Target, a DNA-binding MarR family transcriptional regulator from Streptomycetaceae: MDDPLMRVWEPDEVAVMEALRDWAVGFAELNHHLAAWVRLPTSDARALAQIVWAAQAGAPLSPTALAQRIGMSTGATTVLLHRLQKAELVSRSRENGDRRRVTLRPTPTALAQSRAFMQAAGAEIGDTLRHSSTADLRTATALLGALNEAVTQGIHRLRARHGGHEPGDDGTLSADPEG

Starting binder, a 77-residue minibinder: MSEFLRRLRREFVEFLKEEFGLDDEDADEFFDETSFLMIFAFVARKRANGEEFTPDDHDELLREMRDNVRRHWRRRR

Backbone model:
Amino acid sequence: MDDPLMRVWEPDEVAVMEALRDWAVGFAELNHHLAAWVRLPTSDARALAQIVWAAQAGAPLSPTALAQRIGMSTGATTVLLHRLQKAELVSRSRENGDRRRVTLRPTPTALAQSRAFMQAAGAEIGDTLRHSSTADLRTATALLGALNEAVTQGIHRLRARHGGHEPGDDGTLSADPEG
Amino acid sequence: MSEFLRRLRREFVEFLKEEFGLDDEDADEFFDETSFLMIFAFVARKRANGEEFTPDDHDELLREMRDNVRRHWRRRR
């Protein structure tokens, strides 16, 4: 297991990293336009997207689950949710009749806006995938899957270093600039 | 390295605010979403060229991050 800061990278590996970087920047730009579409800060728009996706998948999020998914404190999430409710984009609903178990659902307005945005912004992505060969799609899926698993393993390592402790053992932190 | 990252964040966030009009929260979010891959791709390129990544690379990295955003985010979008 080589140190990524010290090992030699091959040109094709660099090309993949640069493509992932470019995707991340382009996707962040897309999120910025989504935020403008709904007149919200980018973080609020991303939280709204999480709420919409979870509800449409039949597993609407609690405020606690949302906070964990977007990496925010409970307090910051509460403030964010207040903004979304004030904008009439999210409502709180009980889960299975239990008033203590609140779930977050998009309003019809949020659903309509989300659908219109996906139709407008997703067409070129869909066309690109439709015109790609089966072999290319299988290769891309396998590589992206492996990279997703690598990211998951990295998150687990980071949580193991910090998850049960207050910050304060700085002598054990990695020198990794992403750290 | 912590100082490297804090300075990088501060300068990149200021760039986003000044050139693209993002507010503080949006600029911080953009940095959080993109910086890992921007740094990692930069490191990978340095190492492919036989070079080490050191704190002295701060200005070069920042220039590349700014240029990358400019290529994707046309000014005044």

The binder's second helix initially lay across the target's N-terminal loop (P4 to W9), its helical face from V14 to H32, and a polar patch around T42, S43 and R46. All structures and outcomes described here are model predictions that have not been tested experimentally. Mutations were made in the binder and compared with the baseline, the best design up to that point.

## Trial 1

F40N/V43L/R45H altered the binder's contacts with the target's N-terminal region. F40 had packed against target P4, W9 and M17, and V43 against target L5, while R45 touched target V14 and formed a salt bridge with E18. The variant was predicted to associate less readily than the baseline. It could not be placed reliably, so the loss of aromatic packing and of the salt bridge were only possible explanations.

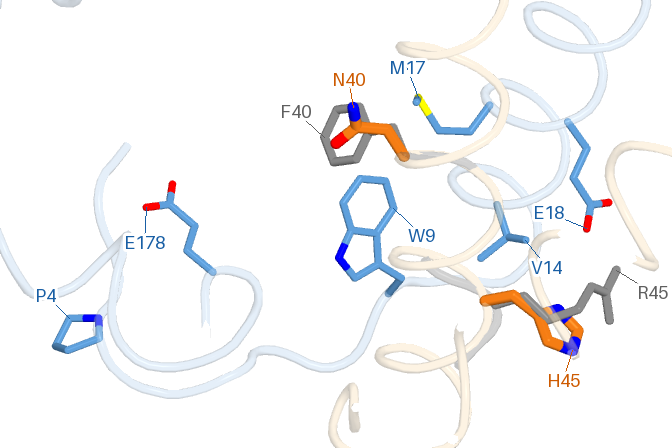
F40N and R45H near target P4, W9, V14, M17 and E18, with old side chains in gray, new ones in orange and target residues in blue. These views use one predicted model apiece and draw its polar contacts as dashes; a bond that most other predictions lack is treated as absent in the text.

## Trial 2

F30W/T34F/L37W enlarged residues that had rested on target A28 (F30), A24 and V25 (T34), and L20 and R21 (L37). In the model, this made the binder far less sticky. No dependable binding arrangement emerged, perhaps because the added bulk could not fit between the helices.

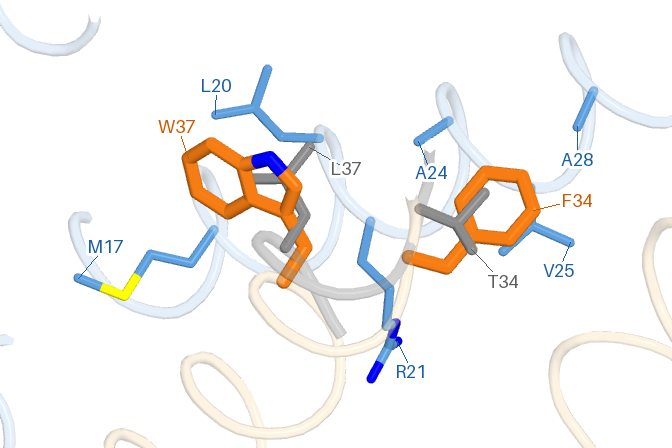
L37W and T34F beside target L20, R21, A24 and V25.

## Trial 3

In L5M/E29I/R74H, binder E29 had formed a salt bridge with target R46, whereas binder L5 and R74 had no consistent partner. The variant was expected to bind more strongly and became the baseline. I29 packed against target T42 and S43, M5 reached target L173, and the backbone of H74 hydrogen-bonded to target E29. Together, these contacts presumably outweighed the lost charge pair.

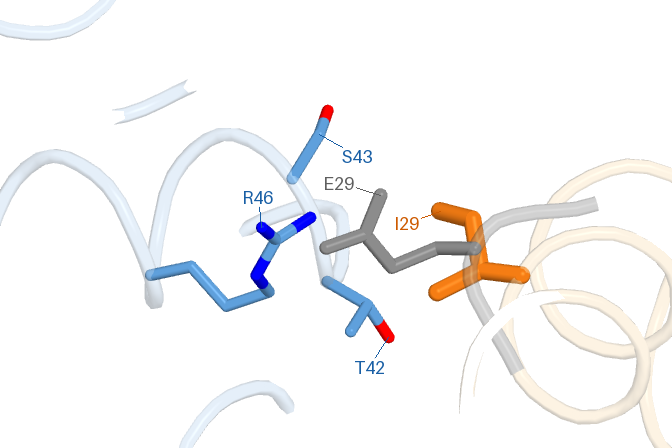
E29I with target T42, S43 and R46.

## Trial 4

F30L/E52L replaced a ring that had rested on target A28 and a loop glutamate with no steady contact. This variant performed better in the prediction and was carried forward. L30 only grazed target A28, but L52 packed against target M6, and binder T34 regained contact with target A24. A nonpolar partner for the methionine may have helped, although the smaller residue at 30 could also have contributed.

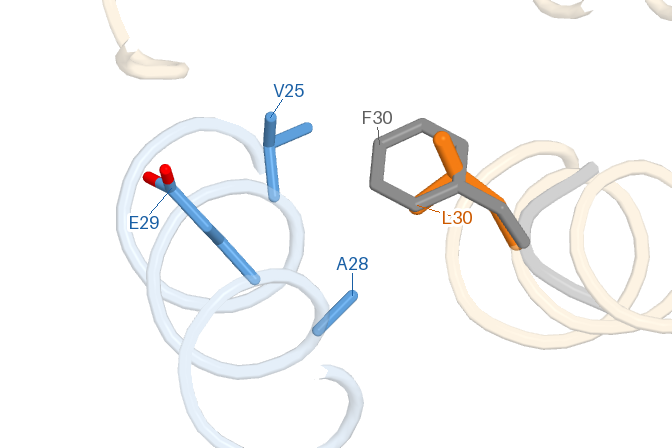
F30L beside target V25, A28 and E29.

## Trial 5

In D26A/V43I/L52I, D26 had touched target H32 and hydrogen-bonded to T42, while V43 and L52 had packed against target L5 and M6, respectively. The modelled interface was about as stable as before, and the baseline was kept. Both isoleucines preserved their predecessors' contacts. A26 made little contact, but binder I29 now reached target R46. The hydrogen bond at 26 therefore seemed dispensable in this combination.

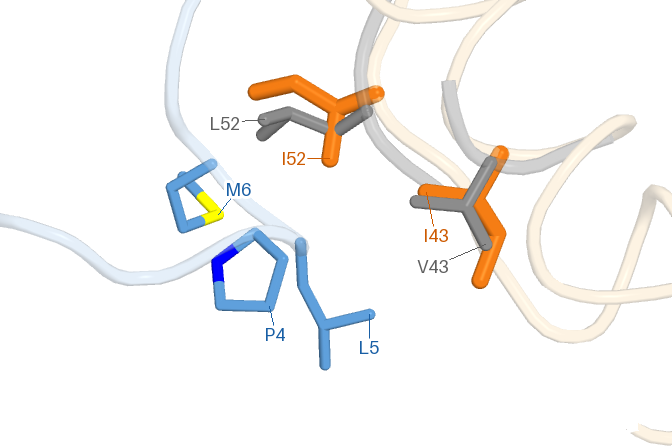
V43I and L52I against target P4, L5 and M6.

## Trial 6

A48H/W73Y changed an alanine lying on target W9 and a tryptophan that had covered target A28, E29 and H32 and hydrogen-bonded to the V25 backbone. Predicted binding was diminished. H48 added contacts with target P11, V14 and the W9 backbone, but binder R45 lost target V14. Y73 touched only target V25 and E29, without the hydrogen bond. Reduced coverage at 73 or displacement of R45 may have been responsible.

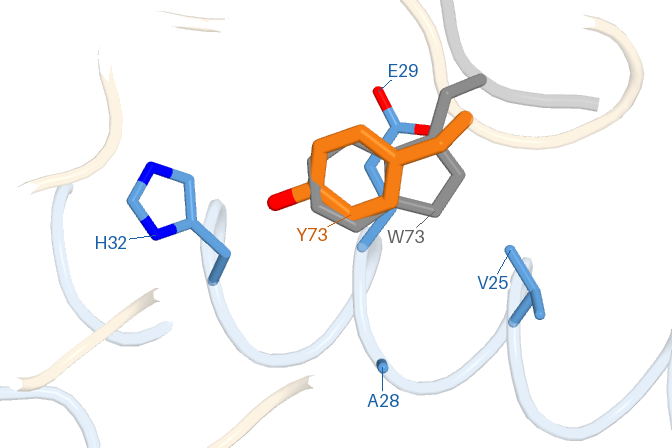
W73Y with target V25, A28, E29 and H32.

## Trial 7

In M38Y/A41M/R47M, M38 had touched target R21, and A41 had sat against target M17, E18 and R21. R47 had run along target L5, M6, R7 and W9, hydrogen-bonding to the backbone of M6 and R7. The variant was predicted to associate much less readily, and its position on the target was uncertain. Methionine cannot donate arginine's side-chain hydrogen bonds, and larger residues at 38 and 41 may have crowded the target helix.

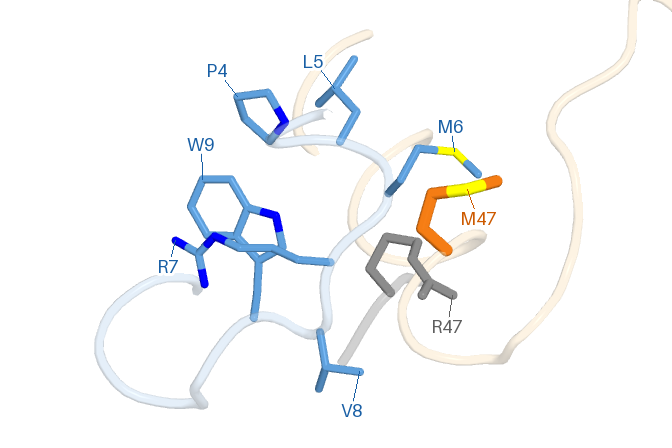
R47M alongside the target loop from P4 to W9.

## Trial 8

F40L/H72N replaced the ring lying on target P4, W9 and M17 and a histidine that had touched and hydrogen-bonded to target D22. The computed stickiness was essentially unchanged, so the baseline stayed. L40 retained only target M17, whereas N72 kept the hydrogen bond and touched target V25. Preserving nonpolar character at 40 and a donor at 72 may have sufficed.

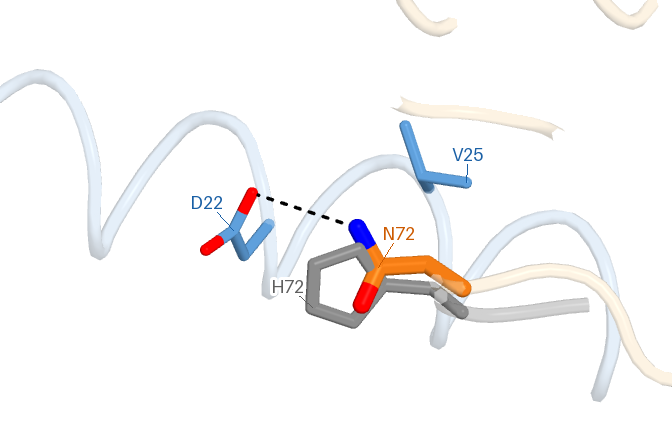
H72N with target D22 and V25.

## Trial 9

In M1E/L37I, binder M1 had lacked a regular partner, and L37 had packed against target L20 and R21. Stronger binding was predicted, and the variant became the baseline. I37 kept the same partners, and E1 just brushed target T172. Elsewhere, binder F4, F36 and M38 gained contacts with target P177, A175 and V25, respectively, while T34 lost target A24. A subtle repositioning that engaged the target's C-terminal tail may explain the gain, which could not be assigned to either mutation alone.

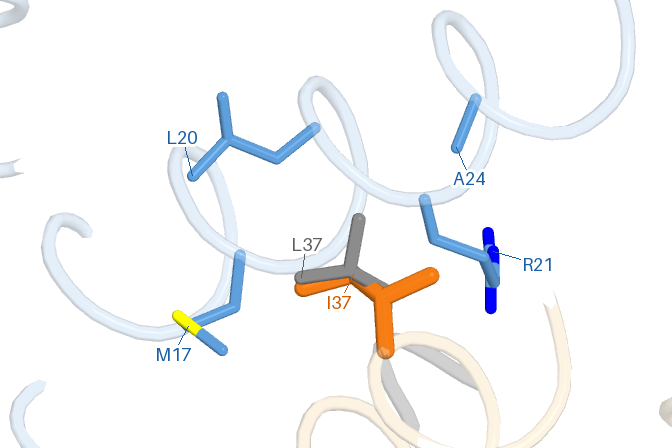
L37I among target M17, L20, R21 and A24.

## Trial 10

In F4I/A44M/P55V, F4 had touched target P177 and A44 target W9, while P55 had no lasting contact. Modelled performance was on par with the baseline, which was retained. M44 spread across target W9, E13, V14 and M17, and binder I37 reached target M17. Neither I4 nor V55 engaged the target, and binder F36 and F53 lost their hold on its tail. These gains and losses possibly cancelled.

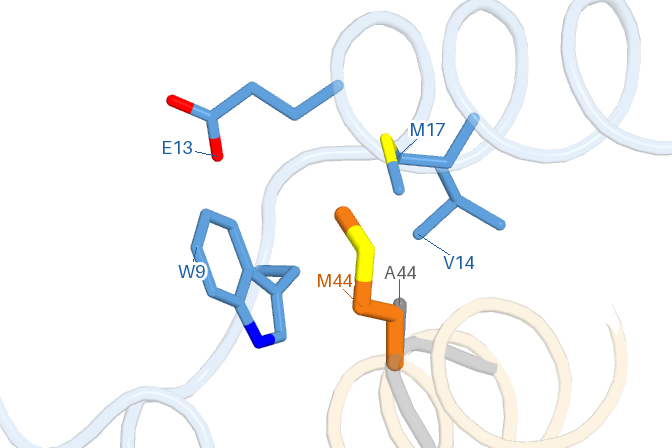
A44M with target W9, E13, V14 and M17.

## Trial 11

F36W/F53S replaced phenylalanines that had packed against target A175 and P177, respectively. The predicted interface was less stable. W36 scarcely reached target L173, and S53 made no steady contact. Binder F4 also lost target P177, L52 lost target M6, and R47 lost its hydrogen bond to target R7. The mutations apparently loosened the grip on both ends of the target chain.

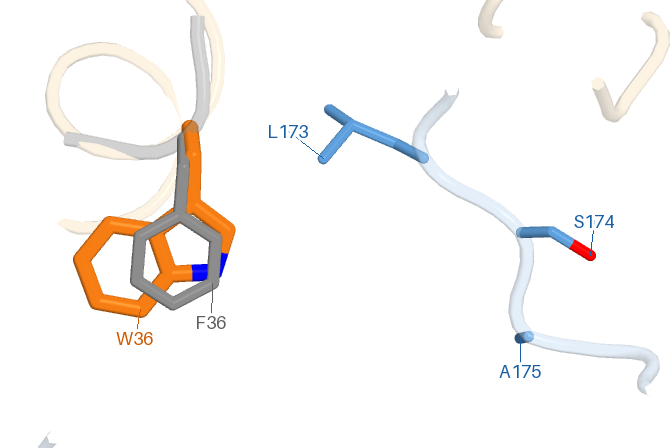
F36W near target L173, S174 and A175.

## Trial 12

D26L/R45W changed the aspartate hydrogen-bonded to target T42 and the arginine that touched target V14 and paired with E18. Binding appeared weaker in the model. L26 packed against target H32 and T42, and W45 kept target V14 without the salt bridge. Binder L22 lost target H32, and F4 and F36 lost the target's tail. Because alanine had been tolerated at 26, leucine's bulk or the missing charge at 45 seemed likelier causes than the lost hydrogen bond.

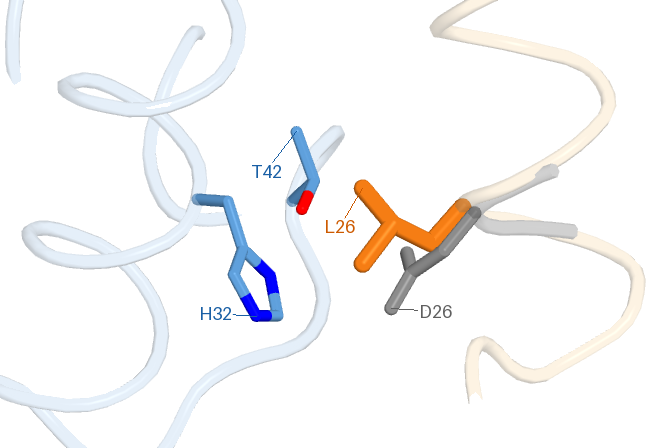
D26L between target H32 and T42.

## Trial 13

R47K/L52K placed lysines where R47 had packed along the target's N-terminal loop, bonding to the M6 and R7 backbone, and where L52 had touched target M6. The variant was predicted to associate less readily. K47 packed and hydrogen-bonded only at target L5, and K52 found no stable partner. Binder F40 gained target L5, but F36 lost target A175. Positive charge alone probably could not replace arginine's broad, hydrogen-bonding guanidinium group, and the nonpolar contact at 52 was lost as well.

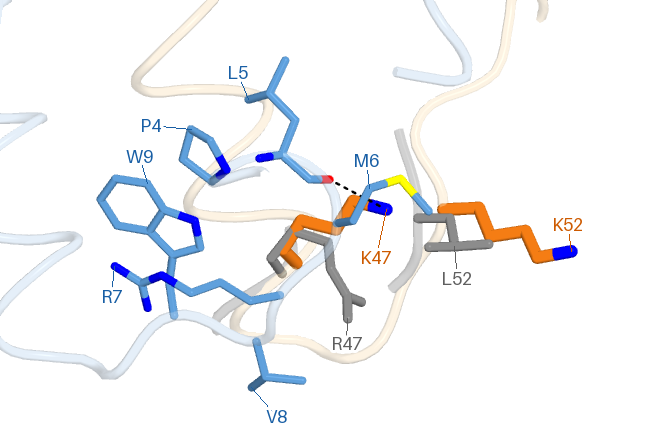
R47K and L52K beside target residues P4 to W9.

## Trial 14

F4E/A44Q introduced polar residues where F4 had touched target P177 and A44 target W9. The binder was computed to be less sticky. Q44 packed against target W9 and hydrogen-bonded to it and to the L5 backbone, while E4 made no steady contact. Binder I37 and F40 gained target M17 and L5, but E25, F36 and F40 lost target S43, A175 and P4, respectively. Nonpolar replacements had been tolerated at both positions, suggesting that the new hydrogen bonds did not offset the cost of added polarity.

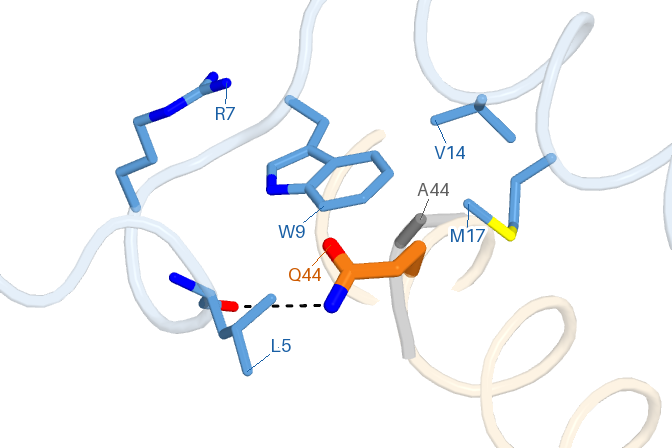
A44Q with target L5, R7, W9, V14 and M17.

## Trial 15

In S2L/L52T/N68K, S2 had hydrogen-bonded to target D176, L52 had packed against target M6, and N68 had touched target R21 and hydrogen-bonded to D22. Much weaker binding was expected. L2 and T52 had no persistent contacts, and K68 lost the hydrogen bond while placing a positive charge beside target R21. Binder E64 gained a salt bridge to that arginine, but F4, L22 and F36 lost packing. Charge repulsion probably compounded the lost contacts.

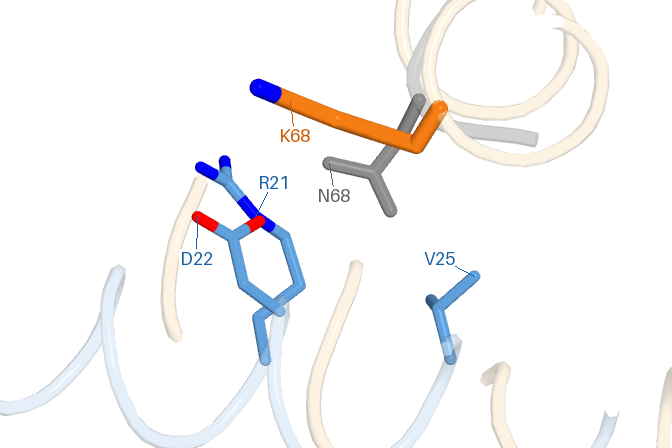
N68K near target R21, D22 and V25.

## Final design and target preferences

The best design came from trial 9 and carried M1E/L5M/E29I/F30L/L37I/E52L/R74H: ESEFMRRLRREFVEFLKEEFGLDDEDADILFDETSFIMIFAFVARKRANGELFTPDDHDELLREMRDNVRRHWHRRR

It was predicted to bind far better than the starting design, with a confidently modelled interface.

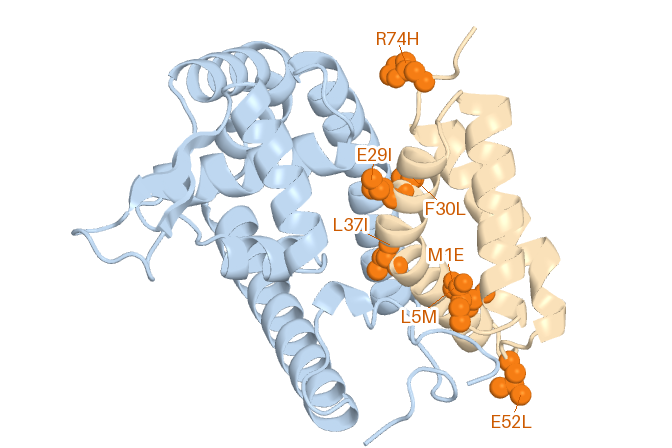
The final complex, with the target in pale blue, the binder in pale orange and side chains that differ from the start as orange spheres.

Because mutations were tested in groups, the preferences at individual positions remained inferences. The predictions favored a closely fitting second helix, with aliphatic residues at binder positions 29, 30 and 37 and alanine at 41. Around the target's N-terminal region, they favored nonpolar residues at 40, 43 and 44, leucine or isoleucine at 52 against target M6, and arginines at 47 for the loop backbone and at 45 for target E18.

At the edges, the predictions favored W73 over target A28 to H32, uncharged hydrogen-bond donors at 68 and 72 for target D22, and F36 and F53 against the target's tail. They disfavored combinations that put added bulk at 30, 34, 37, 38 and 41, polar residues at 40, 44 or 52, or a lysine at 68 beside target R21.